The target was a Cupin 2 conserved barrel domain-containing protein from Alphaproteobacteria.

Target sequence: MDRQTFEAELKRDGYEVATNTTPGVKVNPEHSHPFDVRAMVVQGAITITSGSETVTYKQGDTWDLARGCLHSESYGPEGAVVLFGRKM

Starting antibody Fv, numbered sequentially along each chain: VH: QVQLVQSGAEVKKPGASVKVSCKASGFTFTSHEMHWVRQAPGQRLEWMGWILTLIGLTIYDAKFQGRVTITRDTSASTAYMELSSLRSEDTAVYYCARTNNFDPESPVWGQGTLVTVSS VL: DIVMTQSPDSLAVSLGERATINCKSSQSLLDQIDERNELAWYQQKPGQPPKLLIYWASTRASGVPDRFSGSGSGTDFTLTISSLQAEDVAVYYCKQSYNQWTFGGGTKVEIK

Predicted structure:
Amino acid sequence: MDRQTFEAELKRDGYEVATNTTPGVKVNPEHSHPFDVRAMVVQGAITITSGSETVTYKQGDTWDLARGCLHSESYGPEGAVVLFGRKM
Amino acid sequence: QVQLVQSGAEVKKPGASVKVSCKASGFTFTSHEMHWVRQAPGQRLEWMGWILTLIGLTIYDAKFQGRVTITRDTSASTAYMELSSLRSEDTAVYYCARTNNFDPESPVWGQGTLVTVSS
Amino acid sequence: DIVMTQSPDSLAVSLGERATINCKSSQSLLDQIDERNELAWYQQKPGQPPKLLIYWASTRASGVPDRFSGSGSGTDFTLTISSLQAEDVAVYYCKQSYNQWTFGGGTKVEIK
């Protein structure tokens, strides 16, 4: 999915839109958010583990995390730029 | 009761290697990052690198790349830092520190290990 | 690489007076998803390891006296000691954890 389409859908659906940049290798152990998240990788890659599933998302890939959903995430040497929406 | 206990002081000659141990207790060893930081006499704190204890992934600061090796033994709840090709400038106190990105009060520091490199 | 610049290198403050220490980063330390600054302040006394005072730029760690406060966001951060006590004589360091770790150069605080 292209970035402009995803961003437009986020705004349509009432999400607060921003970008987050992780510059290199990082590991965020299991946590959750008090808000819903919808996200797209703009550059780089992110690996997310939730429950028994581990998925690596690359440029153009999207995912959802409902509020309270436990997950962990990791980034390789190139890090990632992630376009995301938060919905309180 | 969370503790990091480091091995004792060492005196080394230039060109030698040193391996400092950092034994953890009172917490789940594999749930944290272990960092190594040194401080030469009268100098600032200098980050050397870290290890993710669960999988053994390491990242080193560019200054130490090629001379430092950080390892762990999960069965012993112990991290190690080995620095090779020692020079007099490597004389410092070496610290281990644990941390977790989502537990902001998780940083716990070892007592420090003095390594003296003298000709 | 993120560069951390601390000022001043040293300062002398009378007992009970305010001490102010500044820290600048070469890039923003703000995580946009969780809206937190990856900036901590540490106190170090001679012969001791560093002790955490402030995390996420402005949150006081457990057991740290109320006279210590942190402020700032993005690239500019301040540690304030509102009423300096004798036991506050130490070197203070800022540390970024946005991309690995980088310490500031330290600020030595003394009693005037």
């Amino acid at each position: 999915m292209d970035r402009q389409t995803f961003e437009a859908e986020l705004k349509r659906d009432g999400y607060e839109v921003a970008t987050n940049t992780t510059p290199g290798v990082k590991v965020n152990p299991e946590h959750s958010h008090p808000f819903d998240v919808r996200a797209m990788v703009v550059q780089g890659a992110i690996t997310i583990t939730s429950g028994s599933e581990t998925v690596t998302y690359k440029q153009g890939d999207t995912w959802d995390l409902a509020r309270g959903c436990l997950h962990s995430e990791s980034y390789g040497p190139e890090g990632a730029v992630v376009l995301f929406g938060r919905k309180m | 009761q969370v503790q990091l206990v480091q091995s004792g002081a060492e005196v080394k000659k230039p060109g030698a290697s040193v391996k400092v141990s950092c034994k953890a207790s009172g917490f789940t060893f594999t749930s944290h990052e272990m960092h190594w930081v040194r401080q030469a006499p009268g100098q600032r704190l200098e980050w050397m690198g870290w290890i993710l204890t669960l999988i053994g992934l390491t990242i080193y600061d560019a200054k130490f790349q090629g001379r430092v090796t950080i390892t762990r033994d999960t069965s012993a709840s112990t991290a190690y830092m080995e620095l090779s090709s020692l020079r007099s400038e490597d004389t410092a106190v070496y610290y281990c520190a644990r941390t977790n990105n989502f537990d902001p009060e998780s940083p716990v520091w070892g007592q420090g290990t003095l390594v003296t490199v003298s000709s | 690489d993120i560069v951390m610049t601390q000022s001043p290198d040293s300062l002398a403050v009378s007992l009970g007076e305010r001490a102010t220490i500044n820290c600048k980063s070469s890039q923003s330390l703000l995580d946009q998803i969780d809206e937190r600054n990856e900036l901590a302040w540490y106190q170090q006394k001679p012969g001791q390891p560093p002790k955490l005072l402030i995390y996420w730029a402005s949150t006081r760690a457990s057991g740290v006296p109320d006279r210590f406060s942190g402020s700032g966001s993005g690239t500019d951060f301040t540690l304030t000691i509102s009423s300096l006590q004798a036991e506050d004589v130490a070197v203070y360091y800022c540390k970024q954890s946005y991309n690995q770790w980088t310490f500031g150069g330290g600020t030595k605080v003394e009693i005037k």

All structures and mutation effects described here were computed, and none was measured in an experiment.

The first step, VH N100G/VL I33A, was predicted to be strongly damaging relative to the starting design. VL Ile33, in CDR-L1, had rested against target Asn20, Phe35 and Phe84 and made a backbone hydrogen bond to target Arg86, whereas VH Asn100, in CDR-H3, had only grazed target Pro29. The variant could not be placed reliably on the target. Alanine may have removed useful nonpolar surface, or glycine may have loosened CDR-H3, but the two effects were not separated.

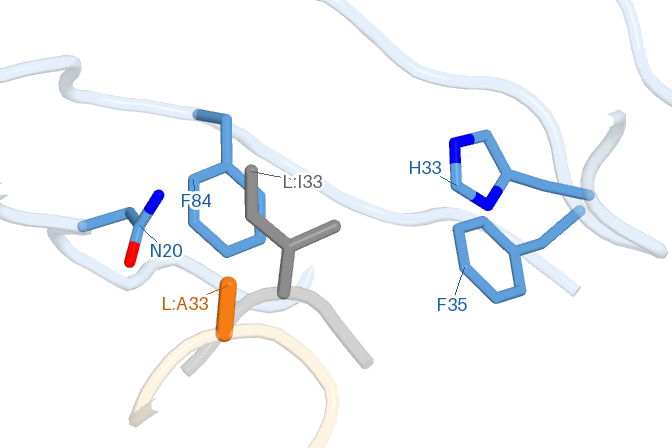
VL I33A is shown with the old side chain in gray, the new one in orange, and target Asn20, His33, Phe35 and Phe84 in blue. Here and below, any dashes link polar atoms that lie close in one sampled model; a bond that most other predictions lack is treated as absent in the text.

VL D31N greatly underperformed the parent (the best design so far, here still the starting one) in silico. VL Asp31, in CDR-L1, had made only marginal contact with target Asn20, yet its neutral counterpart left the complex without a dependable model. So small a contact did not explain the result.

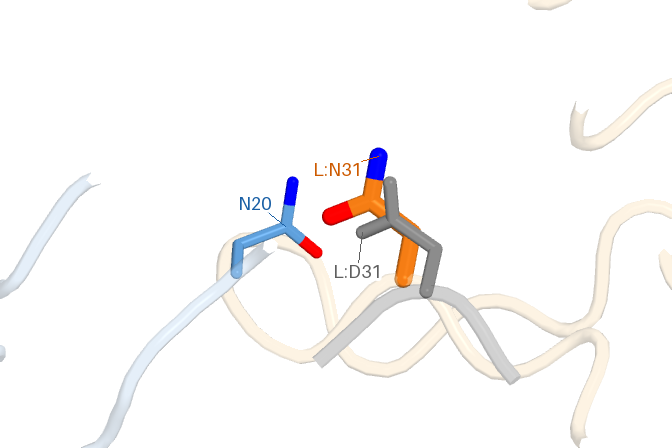
VL D31N is shown beside target Asn20.

In CDR-H3, VH F102P was predicted to be very harmful. The phenylalanine had lain against target Asn28, Pro29 and His31, and no convincing arrangement emerged for the variant. Proline lacks the broad aromatic face and also constrains the backbone, either of which could have mattered.

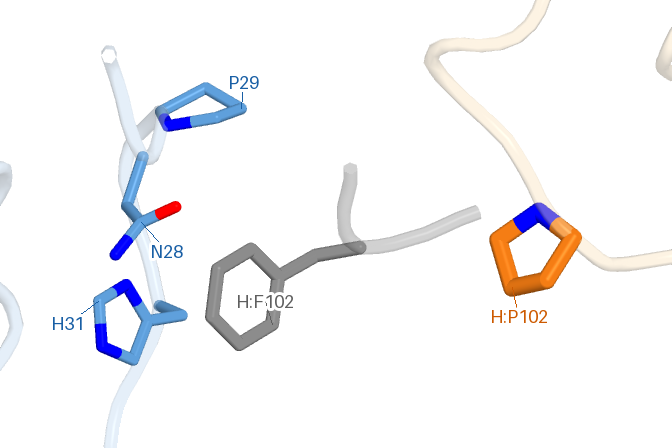
VH F102P is overlaid on the parent's pose, with target Asn28, Pro29 and His31.

VH F102H, at the same position, underperformed by a wide margin in silico. Histidine retained a flat ring, but the variant's placement was uncertain. This suggested that the patch around target Pro29 suited the larger, less polar phenyl group.

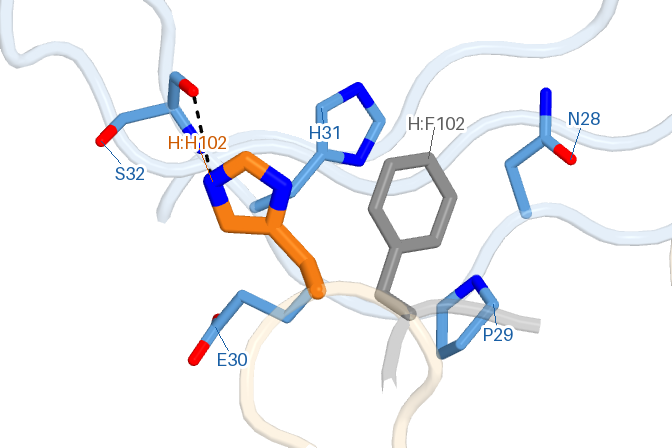
VH F102H is shown with the target stretch from Asn28 to Ser32.

The pair VL E38H/Y98F was predicted to be severely damaging. In the parent, VL Tyr98 of CDR-L3 hydrogen-bonded to the backbone of target Thr21 and leaned on target Pro23, while VL Glu38 of CDR-L1 scarcely reached target Lys26. The variant had no well-defined position on the target. Loss of the tyrosine hydroxyl was a plausible cause, although the histidine could also have been responsible.

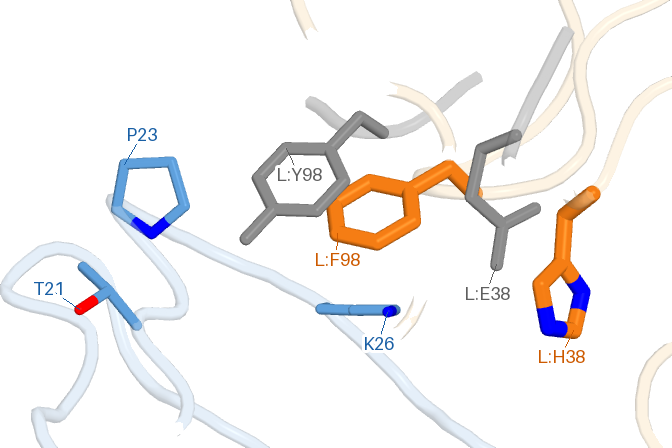
VL E38H/Y98F is shown with target Thr21, Pro23 and Lys26.

VL I33M outperformed the parent in silico and was carried forward. Methionine kept the contacts with target Phe35 and Phe84 and the backbone hydrogen bond to target Arg86. It gave up packing against target Asn20 but now also lay against target His33, Val37 and Arg86. Nearby, VL Asp31 gained a hydrogen bond to target Asn20, and VL Gln32 shifted its packing from target Thr19 and Asn20 to Ala18. The longer, unbranched side chain probably fitted this largely nonpolar patch more fully than isoleucine had.

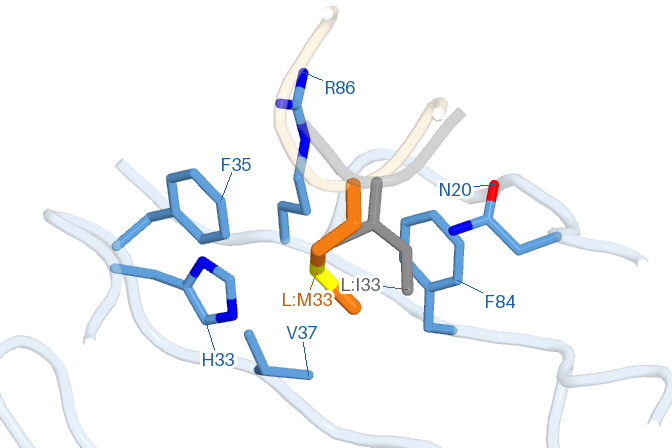
VL I33M is shown among target Asn20, His33, Phe35, Val37, Phe84 and Arg86.

On this new parent, VL M33S was predicted to be highly harmful. No trustworthy model of the complex was obtained. A short, polar serine presumably could not cover the target surface that methionine had spanned, from His33 and Phe35 to Val37 and Phe84.

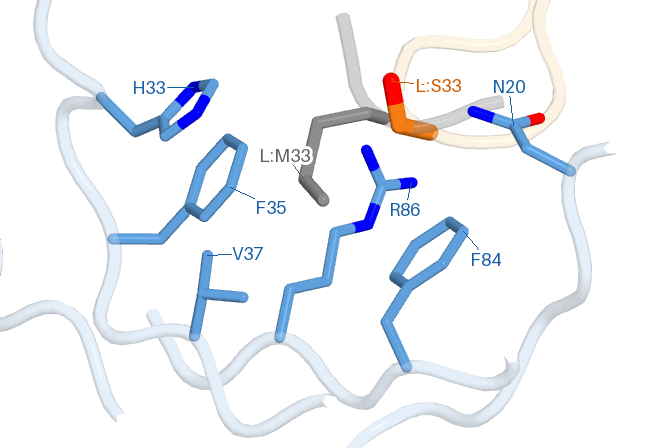
VL M33S is shown with target Asn20, His33, Phe35, Val37, Phe84 and Arg86.

VL N99I, in CDR-L3, was predicted to be strongly advantageous and joined VL I33M in the parent. Asparagine had packed only against target Pro23, whereas isoleucine also reached target Gly24 and Lys26. A nonpolar side chain was likely a better partner than an amide for the proline ring and the hydrocarbon portion of the lysine.

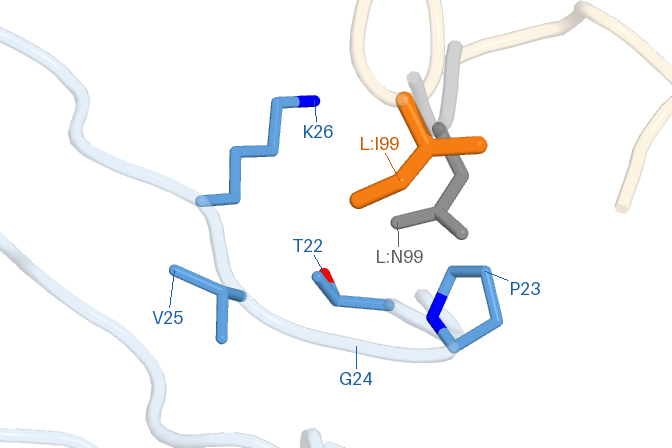
VL N99I is shown beside the target segment from Thr22 to Lys26.

The next step, VL M33E, underperformed in silico. Glutamate still touched target His33, Phe35 and Phe84 and kept the backbone hydrogen bond, but no longer packed against target Val37 or Arg86. It also brought a negative charge close to target Glu73. Reduced packing and charge repulsion may both have contributed.

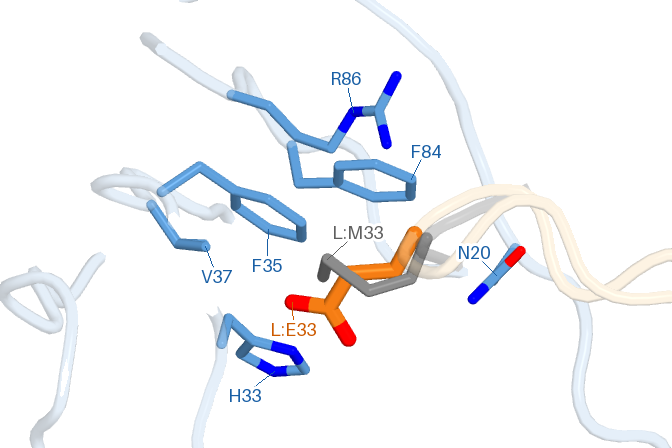
VL M33E is shown with target Asn20, His33, Phe35, Val37, Phe84 and Arg86.

The isomeric mutation VL I99L was predicted to be harmful. Leucine met the same target residues as isoleucine, Pro23, Gly24 and Lys26, so the local contacts offered no clear explanation. Elsewhere, VH Leu52 in CDR-H2 lost its contact with target Val27, possibly because the different branching altered how the Fv was seated.

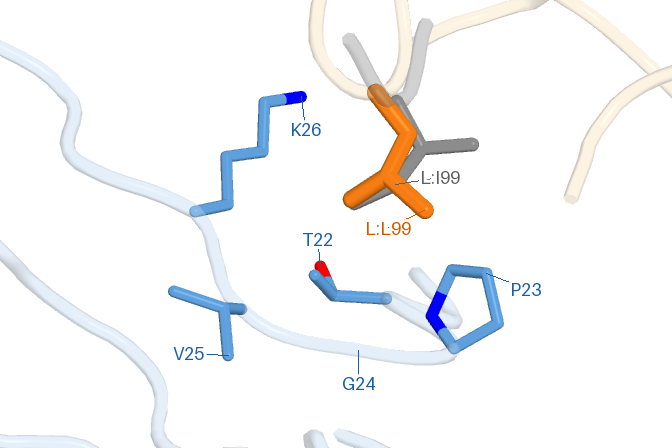
VL I99L is shown with target Thr22, Pro23, Gly24, Val25 and Lys26.

VL M33K underperformed the parent heavily in silico. Lysine formed a salt bridge with target Glu73 but, like glutamate, lost the packing against target Val37 and Arg86. The contact between VH Leu52 and target Val27 also disappeared. Since both charges fared worse than methionine, nonpolar fit appeared to matter more here than charge pairing.

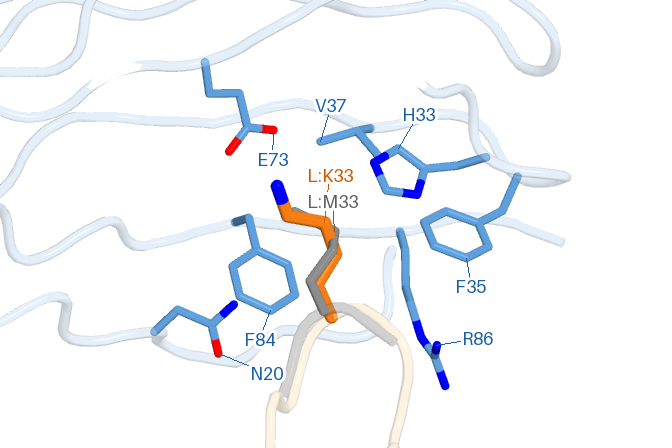
VL M33K is shown with target Asn20, His33, Phe35, Val37, Glu73, Phe84 and Arg86.

Together, VH F102D/VL E35M were predicted to be damaging. Aspartate made no persistent contact where phenylalanine had covered target Asn28, Pro29 and His31. In CDR-L1, replacing VL Glu35 removed a like charge near target Glu16, but also removed a salt bridge with target Arg86, which methionine merely brushed. VH Leu52 again parted from target Val27. The cost could not be assigned to either mutation alone.

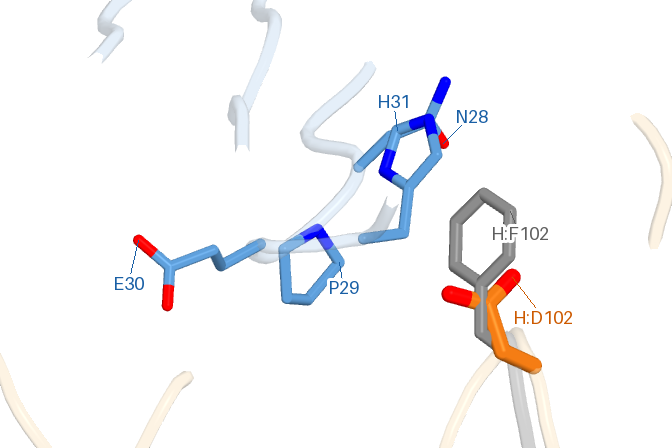
VH F102D is shown with target Asn28, Pro29, Glu30 and His31.

VL M33S, repeated on the parent that now carried VL Ile99, was predicted to be very damaging. This time the complex could be modelled, and serine retained only the contact with target Phe84 and the backbone hydrogen bond to target Arg86. VL Asp34 lost its hydrogen bond to target His33, and VH Leu52 its contact with target Val27. New contacts, from VH Leu57 to target Val27 and from VL Gln27 to target Pro23, evidently did not compensate.

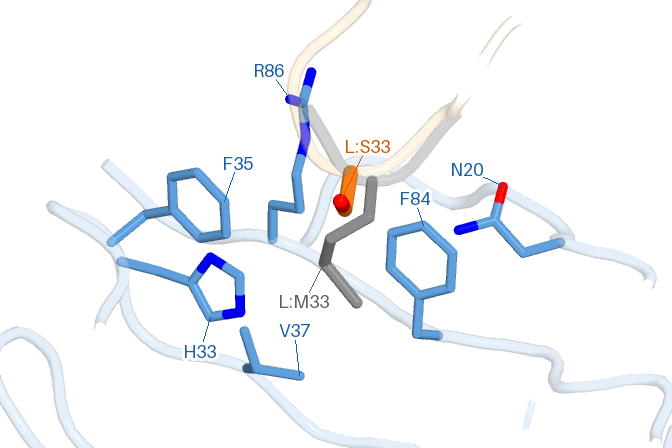
VL M33S is shown in the VL Ile99 background, with target Asn20, His33, Phe35, Val37, Phe84 and Arg86.

The combination VH L52F/VL D34E was predicted to be helpful, and both mutations entered the parent. Each position kept its partner: VH Phe52 lay against target Val27, and VL Glu34 hydrogen-bonded to target His33. VL Met33 also gained a backbone hydrogen bond to target Asn20. The larger ring may have steadied a contact that leucine had lost in several variants, or the longer acid may have let CDR-L1 settle more favorably. Neither mutation was tested alone.

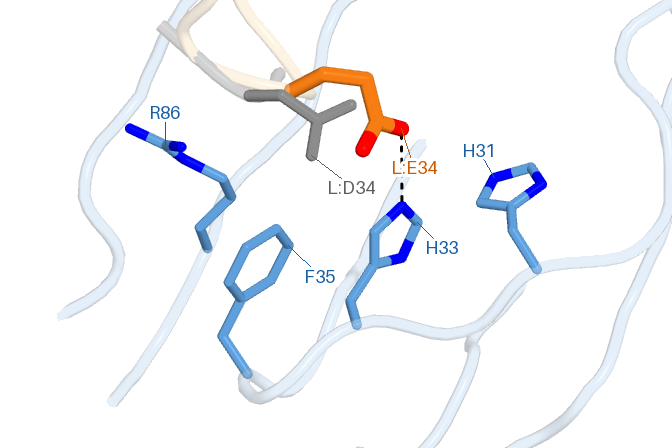
VL D34E is shown with target His31, His33, Phe35 and Arg86.

VL E34N/Y98W was predicted to be tolerated, with no clear gain, and the parent was retained. Asparagine preserved the hydrogen bond to target His33, suggesting that this bond did not require a charge. Tryptophan kept the tyrosine's hydrogen bond to the backbone of target Thr21 and its backbone hydrogen bond to target Lys26, and added packing against target Asn20 and Thr21. VL Gln32 gained a hydrogen bond to the backbone of target Thr19 but left target Phe84, and VL Met33 lost its bond to target Asn20. These gains and losses may have cancelled.

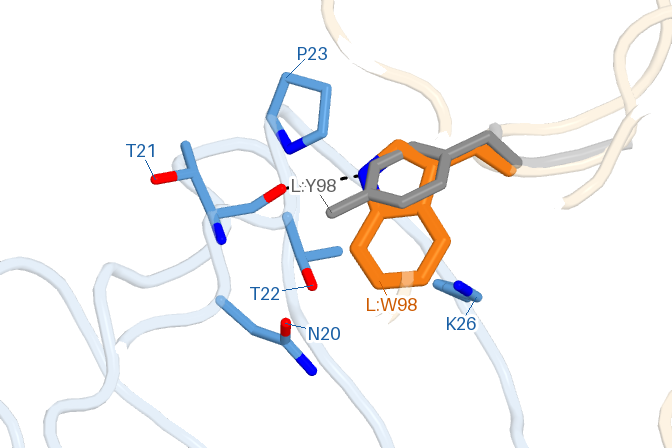
VL Y98W is shown with target Asn20, Thr21, Thr22, Pro23 and Lys26.

The best design overall carried VH L52F and VL I33M/D34E/N99I. It far outperformed the starting design in silico, and its interface was modelled with confidence.

Final sequence: VH: QVQLVQSGAEVKKPGASVKVSCKASGFTFTSHEMHWVRQAPGQRLEWMGWIFTLIGLTIYDAKFQGRVTITRDTSASTAYMELSSLRSEDTAVYYCARTNNFDPESPVWGQGTLVTVSS VL: DIVMTQSPDSLAVSLGERATINCKSSQSLLDQMEERNELAWYQQKPGQPPKLLIYWASTRASGVPDRFSGSGSGTDFTLTISSLQAEDVAVYYCKQSYIQWTFGGGTKVEIK

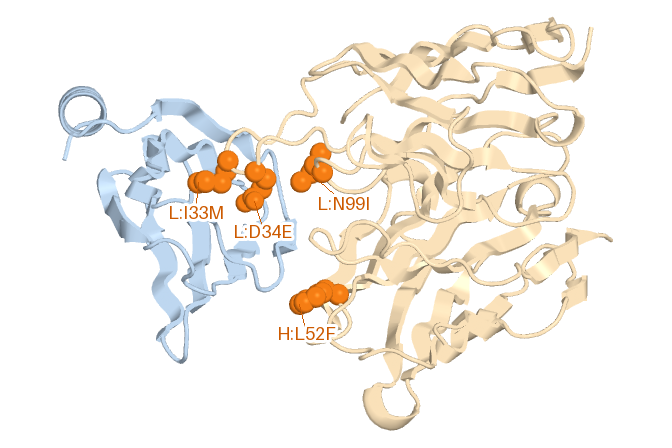
The final complex is shown with the target in pale blue, the Fv in pale orange, and the side chains that differ from the start as orange spheres.

Taken together, the predictions favored nonpolar side chains on several patches of this target. Methionine was the best residue tried at VL 33, facing target His33, Phe35, Val37, Phe84 and Arg86. Isoleucine was preferred at VL 99, against target Pro23 and Gly24, and phenylalanine at VH 102, against target Asn28, Pro29 and His31. Phenylalanine at VH 52, on target Val27, was favored jointly with glutamate at VL 34. Around these, the better designs kept polar partners: VL Asp31 near target Asn20, a hydrogen-bonding side chain at VL 34 for target His33, VL Glu35 for target Arg86, and an aromatic hydrogen-bond donor at VL 98 for the backbone of target Thr21. The predictions disfavored serine or charged residues at VL 33, even with a salt bridge available, as well as leucine at VL 99, asparagine at VL 31, and proline or histidine at VH 102. Alanine at VL 33, phenylalanine at VL 98 and aspartate at VH 102 were also suspect, but each was seen only alongside another mutation.